# Designing an antibody Fv against the toxin RelE

The target was RelE, the toxin of a bacterial addiction module. The site was a mostly helical face with neighboring strand and loop residues, mixing hydrophobic and charged side chains.

Target sequence: MVMYKLDFSGQGKKCLQLLDREIGQRIFDKLKWLIENVGSVEHLQLKGKYSGLYKLKVGAYRVIYEIDHNKKVITVHKIGHRRDIYK

Starting Fv: VH: QVQLVQSGAEVKKPGSSVKVSCKASGGSIRNYPISWVRQAPGQGLEWMGGIIAFINLDNYAQKFQGRVTITADESTSTAYMELSSLRSEDTAVYYCARASSSSGKPIGPGGAGLEIWGQGTTVTVSS VL: QSALTQPASVSASPGQSITISCTGTSSDVKKLLGVSWYQQHPGKAPKLLIFDVSKRPSGVSHRFSGSKSGNTASLTISGLQAEDEADYYCASALNNTTLVFGTGTKVTVL

This is the structural model for those sequences.
Amino acid sequence: MVMYKLDFSGQGKKCLQLLDREIGQRIFDKLKWLIENVGSVEHLQLKGKYSGLYKLKVGAYRVIYEIDHNKKVITVHKIGHRRDIYK
Amino acid sequence: QVQLVQSGAEVKKPGSSVKVSCKASGGSIRNYPISWVRQAPGQGLEWMGGIIAFINLDNYAQKFQGRVTITADESTSTAYMELSSLRSEDTAVYYCARASSSSGKPIGPGGAGLEIWGQGTTVTVSS
Amino acid sequence: QSALTQPASVSASPGQSITISCTGTSSDVKKLLGVSWYQQHPGKAPKLLIFDVSKRPSGVSHRFSGSKSGNTASLTISGLQAEDEADYYCASALNNTTLVFGTGTKVTVL
């Protein structure tokens, strides 16, 4: 079992700071699950502007992330409501 | 039960840096927020910043941004706080403190409910 | 100064109840969503009394209770005892990654 580490870009950290506490906690819990299950998760790939990145669904919210399999790091780039995040 | 043991007192000159350690015994620091809090003589408590080592998430109070670095070494169960460009007003007792699962679920290093405290480290900055 | 204001001191006789307020500035009202309270005796590290506004950690007396209304949190100490003489601090998460402490309150038991 390979342990991945989580990292946040400057924008990703800013997004986390601005979330409602309850939504932020749900996203944090799901991110913890993600890094513990990287090999078994079907990572949902994004297209267009975000090509090469992935999305994680947390209720009505989305986390846009990057995977570096060599360094075993997942980097969170953006968090937001599905209605707004791809703009 | 988890205890936090801090490094010893330090006397420093203005312009230098200090690095205080905070070692957890009886448990891990990996999954819990570790905060650094200081208290100048006769003054109140002041949150400096914190870290969750498992997810490499650190953050700092605006007042200390650019001067403080908080890190963790999971292999030794030790957190560190380094404060640079020291001034006389940085003279204080510096505490590390750990949140616990029973104090709510703080998302990041600024979560409330600091349940376990180190003994404090006195840092004196004098010319 | 601190975004959380507390009275500088409060005093009462043994057996009485006291309440310590912790008031956020109007621009920071949301920042009281995760209020905690700490007791500090001279020369000692702080001790957590209340977290998440009103919850007590295991081992903390039921004489300590917390509440919140608007941008003001309150700590109530009922049945005041000599050992309750200490400094008391509130703290709140201002956002998901930032904490701030209140200005502190000296409690004197007469």

Numbering runs sequentially along each chain, rather than by an antibody scheme. Every structure and effect described here was computed, and none was measured. Each design was made from, and compared with, the best one so far, called the template.

In the starting model, heavy CDR-H2 lay against a hydrophobic patch around target Leu6, Phe8 and Phe28, while heavy Asp58 formed a salt bridge with target Lys13. CDR-H3 reached target Gly24 and Gln25, and light CDR-L3 sat by target Leu16, Gln17 and Leu19.

## CDR-H3 beside target Gln25

When heavy p.Lys105Tyr was introduced, the predicted verdict for binding was little change. The CDR-H3 lysine had only grazed target Gln25 and Asp29, and tyrosine merely brushed Gln25, while heavy Ile107 lost its packing there. The ring apparently found no surface to settle on.

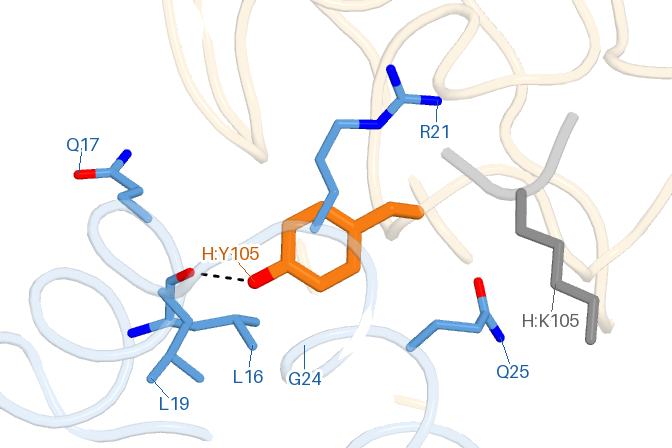
Heavy p.Lys105Tyr near target Arg21, Gly24 and Gln25, with the old binder laid onto the new pose, the old side chain gray, the new one orange and target residues blue. These views use one predicted model apiece and draw its polar contacts as dashes; some don't hold up in repeat predictions, and the text doesn't count them.

As for heavy p.Lys105Leu, modelled binding was essentially unaffected. Leucine reached target Phe28, heavy Ser103 gained a backbone hydrogen bond to target Gln25, and light Asn96 packed against target Gln17. Heavy Ile107 again lost Gln25, so gains and losses may have cancelled. Lysine stayed in the template.

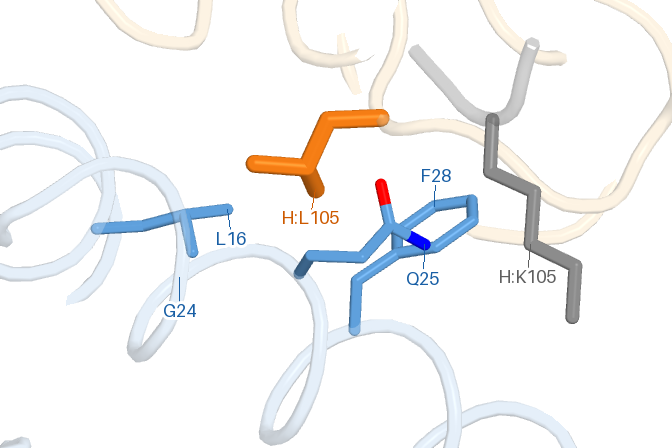
Heavy p.Lys105Leu near target Gln25 and Phe28, with the old binder laid onto the new pose.

## CDR-L3 around target Gln17

The pair heavy p.Lys105Leu/light p.Asn96Lys seemed unfavorable to predicted binding. Light Asn96 had hydrogen-bonded to the backbone of target Leu16 and Leu19, and this design had no reliable pose to inspect. Since the leucine alone had been neutral, suspicion fell on the lysine at light 96.

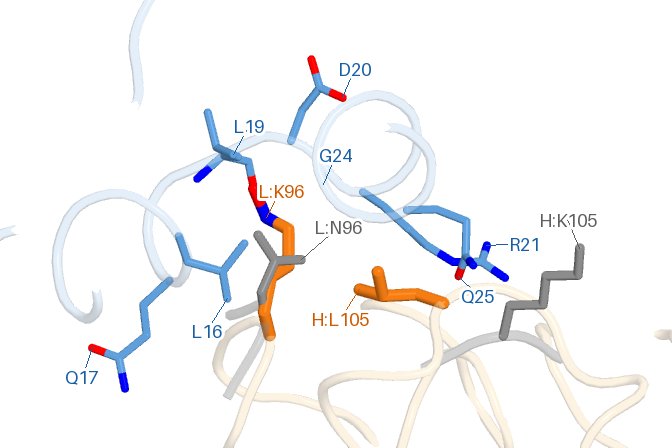
Heavy p.Lys105Leu/light p.Asn96Lys with target Leu16, Leu19 and Gln25.

With light p.Asn96Glu alone, the prediction was impaired binding, again without a trustworthy pose. Both charges had now fared poorly here. A short, neutral amide can donate hydrogen bonds to backbone carbonyls at close range, which probably suited this spot better than either long, charged side chain.

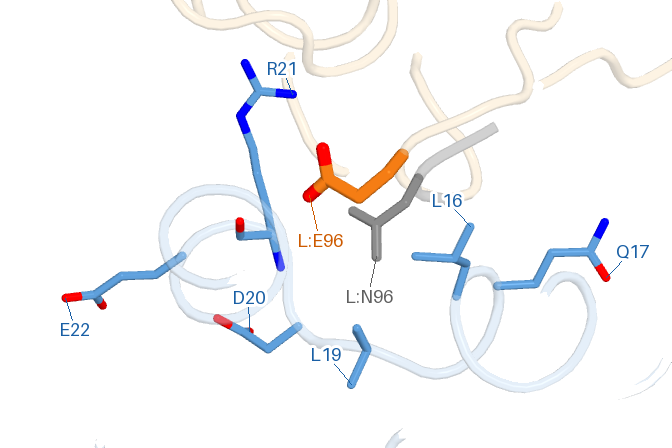
Light p.Asn96Glu near target Leu16, Leu19 and Asp20.

On the matter of light p.Thr97Leu, computed binding improved. Threonine had touched only target Gln17, with a hydrogen bond and packing. Leucine gave up that bond but spread across target Lys13, Leu16 and Gln17, suggesting that covering their nonpolar carbons was worth more.

CDR-H2 also shifted: heavy Asn56 bonded to the target Leu6 backbone and heavy Leu57 reached target Phe28, while heavy Ile52 and Phe54 lost target Phe28 and Ile35, respectively. This design became the template.

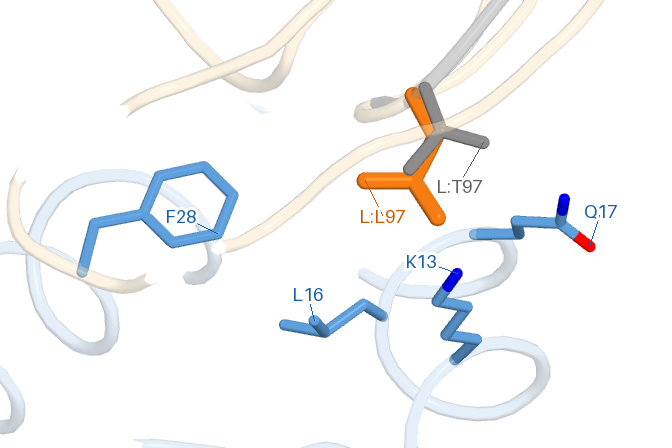
Light p.Thr97Leu with target Lys13, Leu16 and Gln17.

## CDR-H2 on the hydrophobic patch

Heavy p.Phe54Ile/p.Ile55Phe appeared favorable to modelled binding. Phe54 had rested on target Lys32, and isoleucine added target Ile35. At heavy 55, phenylalanine kept isoleucine's contacts with target Leu6, Phe28 and Leu31 and extended to Lys32. Heavy Asn56 lost its bond to target Leu6, and heavy Leu57 lost target Leu16.

Moving the ring along by a residue plausibly filled the patch better, although neither substitution was tested alone. Both were carried forward.

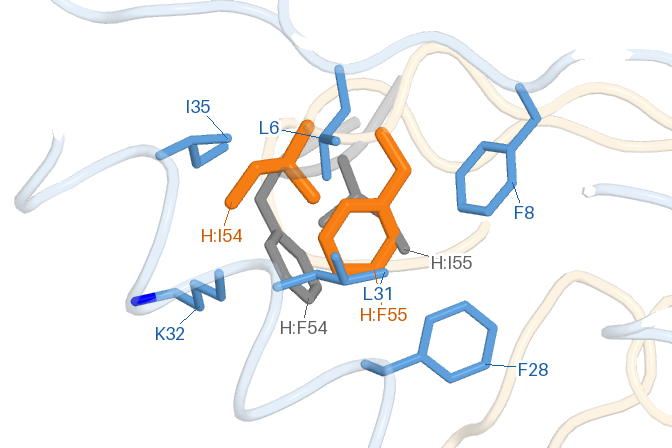
Heavy p.Phe54Ile/p.Ile55Phe against target Leu6, Phe28, Leu31, Lys32 and Ile35.

Once heavy p.Leu57Phe was introduced, the predicted verdict was a large impairment. Leucine had packed against target Phe8, Lys13 and Phe28. The ring traded Phe28 for Leu16, light Leu97 lost target Lys13, and CDR-H3 gained contacts with target Gln25. These modest changes did not explain so large a drop, though a rigid ring may have fitted poorly next to light Leu97.

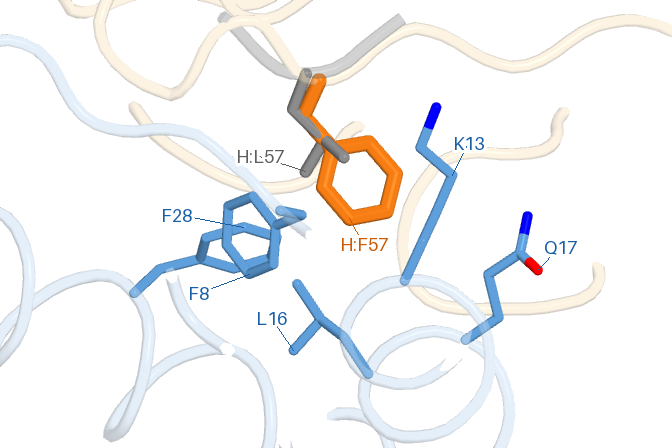
Heavy p.Leu57Phe among target Phe8, Lys13, Leu16 and Phe28.

## Across CDR-L3 and the heavy loops

For light p.Asn95Gln/p.Asn96Ser, predicted binding suffered badly. Asn95 had packed on target Gln17, but glutamine only skimmed that area, and serine lost the bonds to the target Leu16 and Leu19 backbone. Light Leu97 also left target Lys13. New contacts from heavy Asn59 to target Gln17 and heavy Pro109 to target Phe28 evidently did not compensate. Serine may have been too short to replace asparagine, but its effect was not isolated.

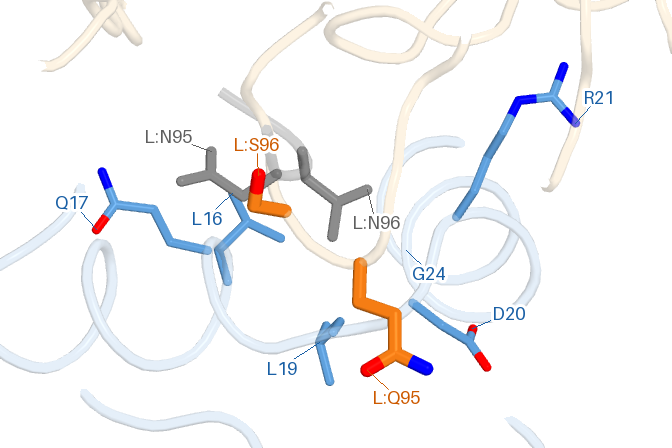
Light p.Asn95Gln/p.Asn96Ser near target Leu16, Gln17 and Leu19.

Heavy p.Pro106Phe/light p.Leu97Asp looked strongly unfavorable to computed binding. Heavy 106 went from grazing target Gln25 to a backbone hydrogen bond with it, and heavy Ile107 gained target Gly24. Aspartate bonded to target Gln17 but gave up leucine's packing on Lys13 and Leu16.

Heavy Asp58 also lost its backbone bond to target Lys13, heavy Phe55 lost target Leu31, and light Asn95 lost target Gln17. Putting a charge on nonpolar surface was a plausible cause, but so was losing proline's constraint on the loop.

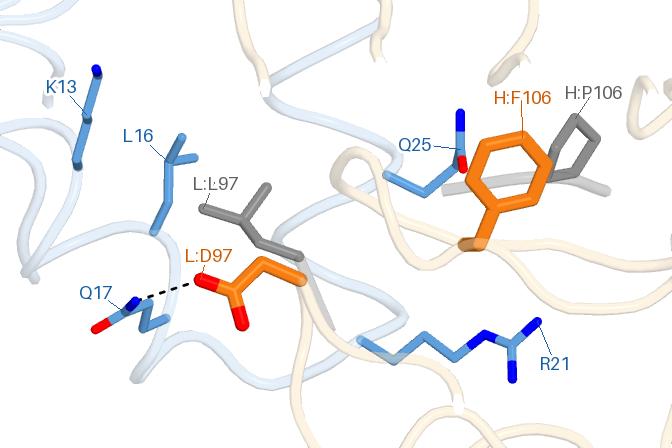
Heavy p.Pro106Phe/light p.Leu97Asp with target Lys13, Leu16, Gln17 and Gln25.

With heavy p.Phe55Pro/light p.Leu97Val in place, the prediction was much weaker binding. Proline retained target Leu6 and Phe28 but not Leu31 or Lys32, and valine retained Leu16 and Gln17 but not Lys13. Heavy Ile54 came off target Lys32 too. Both smaller side chains covered less surface, and the blame could not be divided between them.

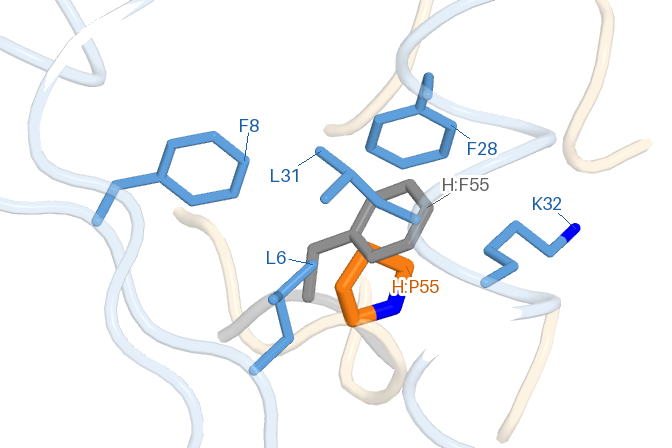
Heavy p.Phe55Pro against target Leu6, Phe28, Leu31 and Lys32.

## CDR-H2 beside target Phe8

Regarding heavy p.Leu57Ser, modelled binding fell sharply. Serine abandoned target Phe8 and Phe28 and scarcely reached Lys13, while heavy Phe55 lost target Leu31 and Lys32. Hydrogen bonds appeared from heavy Arg30, Ile54 and Asn59 to target Tyr4, Leu6 and Lys13, respectively, but apparently could not replace the hydrophobic packing.

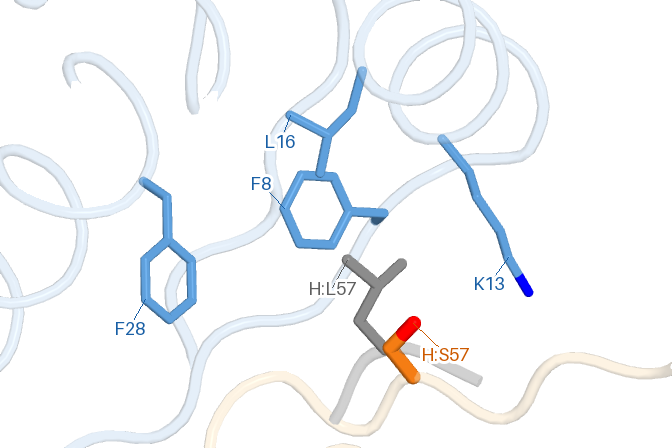
Heavy p.Leu57Ser near target Phe8, Lys13 and Phe28.

Heavy p.Leu57Lys/light p.Thr98Ser seemed very unfavorable to predicted binding, and gave no dependable pose. Light Thr98 had only brushed target Gln17, so the likelier cause was a positive charge placed among aromatic rings and beside target Lys13. Together, the designs at heavy 57 suggested a need for both leucine's shape and its hydrophobicity.

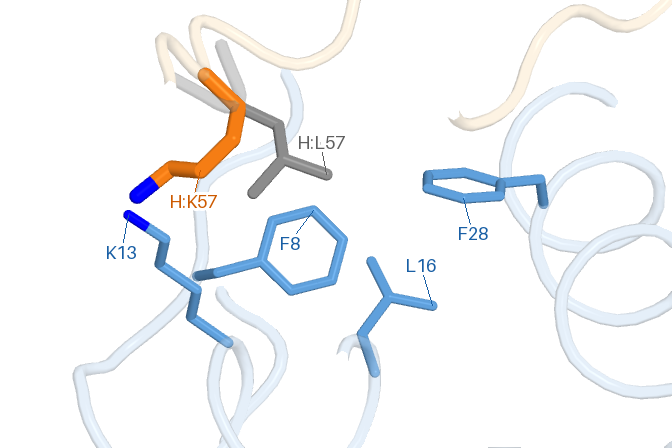
Heavy p.Leu57Lys near target Phe8, Lys13, Leu16 and Phe28.

## The rim of the interface

When heavy p.Asn31Tyr was introduced, the computed verdict for binding was improvement. This CDR-H1 asparagine had hardly reached target Lys32. Tyrosine packed against it and hydrogen-bonded to target Glu36. The pairing made chemical sense, since a ring can lie along lysine's aliphatic stem while its hydroxyl meets a carboxylate. This design became the template.

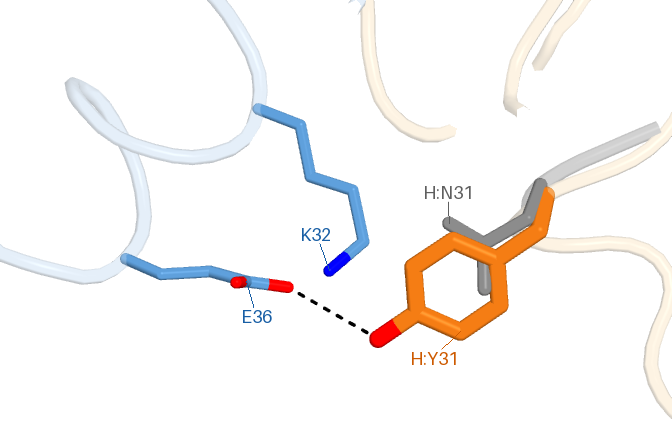
Heavy p.Asn31Tyr with target Lys32 and Glu36.

In the case of light p.Gly34Tyr/p.Ala93Pro, predicted binding was about the same. Gly34 in CDR-L1 had grazed target Arg21, and Ala93 in CDR-L3 had made no steady contact. Tyrosine packed on Arg21, and Pro93 and light Lys31 formed backbone hydrogen bonds with it. Light Leu33 gained target Glu22, and heavy Asn59 gained target Lys13.

However, the salt bridge from heavy Asp58 to target Lys13 and the backbone bond from heavy Pro106 to target Gln25 disappeared, perhaps offsetting the gains. The pair was not kept.

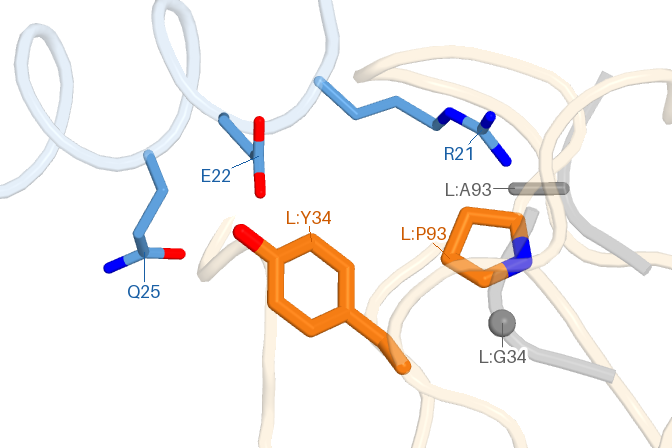
Light p.Gly34Tyr/p.Ala93Pro near target Arg21, Glu22 and Gln25.

Heavy p.Arg30Ser appeared unfavorable to modelled binding. The CDR-H1 arginine had only lightly touched target Met3 and Ile35. Serine made no steady contact, and heavy Ile54 lost target Lys32. Arginine may have helped position CDR-H2, though its own faint contacts explained little.

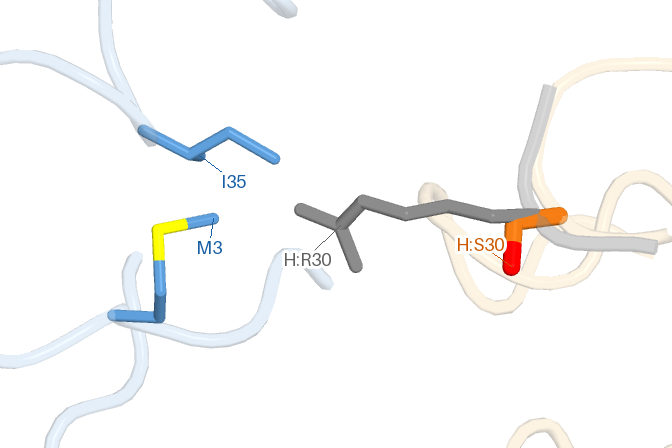
Heavy p.Arg30Ser near target Met3 and Ile35.

With heavy p.Asn56Pro, the prediction for binding was little change. Asparagine had skimmed target Leu6 and Asp7, whereas proline packed on target Lys5. Heavy Phe55 gained a backbone-to-backbone bond with target Leu6 and packing on Ile35, but heavy Tyr31 lost its bond to target Glu36 and heavy Leu57 lost target Lys13. This looked like an even trade, and the template stayed.

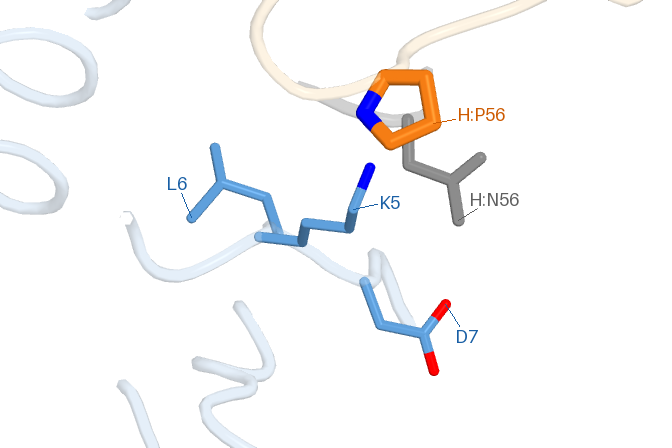
Heavy p.Asn56Pro beside target Lys5, Leu6 and Asp7.

## What the RelE surface favored

The best design carried heavy p.Asn31Tyr/p.Phe54Ile/p.Ile55Phe and light p.Thr97Leu. It was predicted to bind far better than the starting Fv, with a confidently modelled interface.

Final Fv: VH: QVQLVQSGAEVKKPGSSVKVSCKASGGSIRYYPISWVRQAPGQGLEWMGGIIAIFNLDNYAQKFQGRVTITADESTSTAYMELSSLRSEDTAVYYCARASSSSGKPIGPGGAGLEIWGQGTTVTVSS VL: QSALTQPASVSASPGQSITISCTGTSSDVKKLLGVSWYQQHPGKAPKLLIFDVSKRPSGVSHRFSGSKSGNTASLTISGLQAEDEADYYCASALNNLTLVFGTGTKVTVL

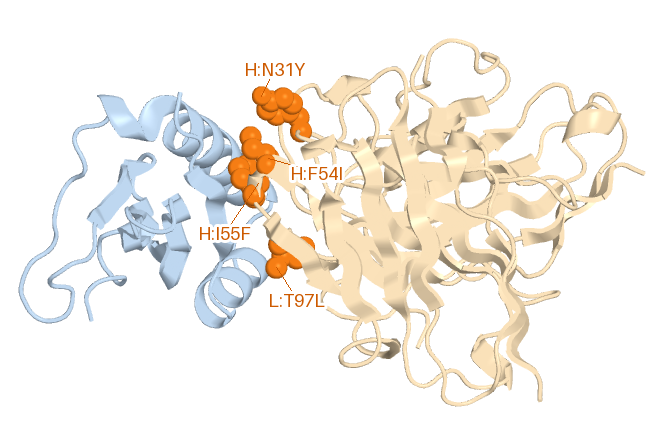
The whole final complex, with the target pale blue, the binder pale orange and side chains that differ from the start as orange spheres.

The predictions favored a closely fitted hydrophobic core. Heavy Ile54 and Phe55, adopted together, covered target Leu6, Phe28, Leu31, Lys32 and Ile35. Leucine was preferred at heavy 57, against target Phe8, Lys13, Leu16 and Phe28, and at light 97, against target Lys13, Leu16 and Gln17.

Around that core, they favored a short neutral amide at light 96 for the target backbone, tyrosine at heavy 31 for target Lys32 and Glu36, and arginine over serine at heavy 30. Heavy Asp58 paired with target Lys13 and heavy Pro106 met target Gln25, Phe28 and Lys32, though neither was changed on its own. Heavy 56 and 105 tolerated the replacements tried, even though Lys105 formed a salt bridge with target Asp29 in the final model.

The predictions argued against charge at light 96 and against an aromatic or small polar residue at heavy 57. Less directly, they discouraged charge at heavy 57 or light 97, and shrinking heavy 55 and light 97 together. Extra hydrogen bonds did not rescue predicted binding in designs that lost core packing.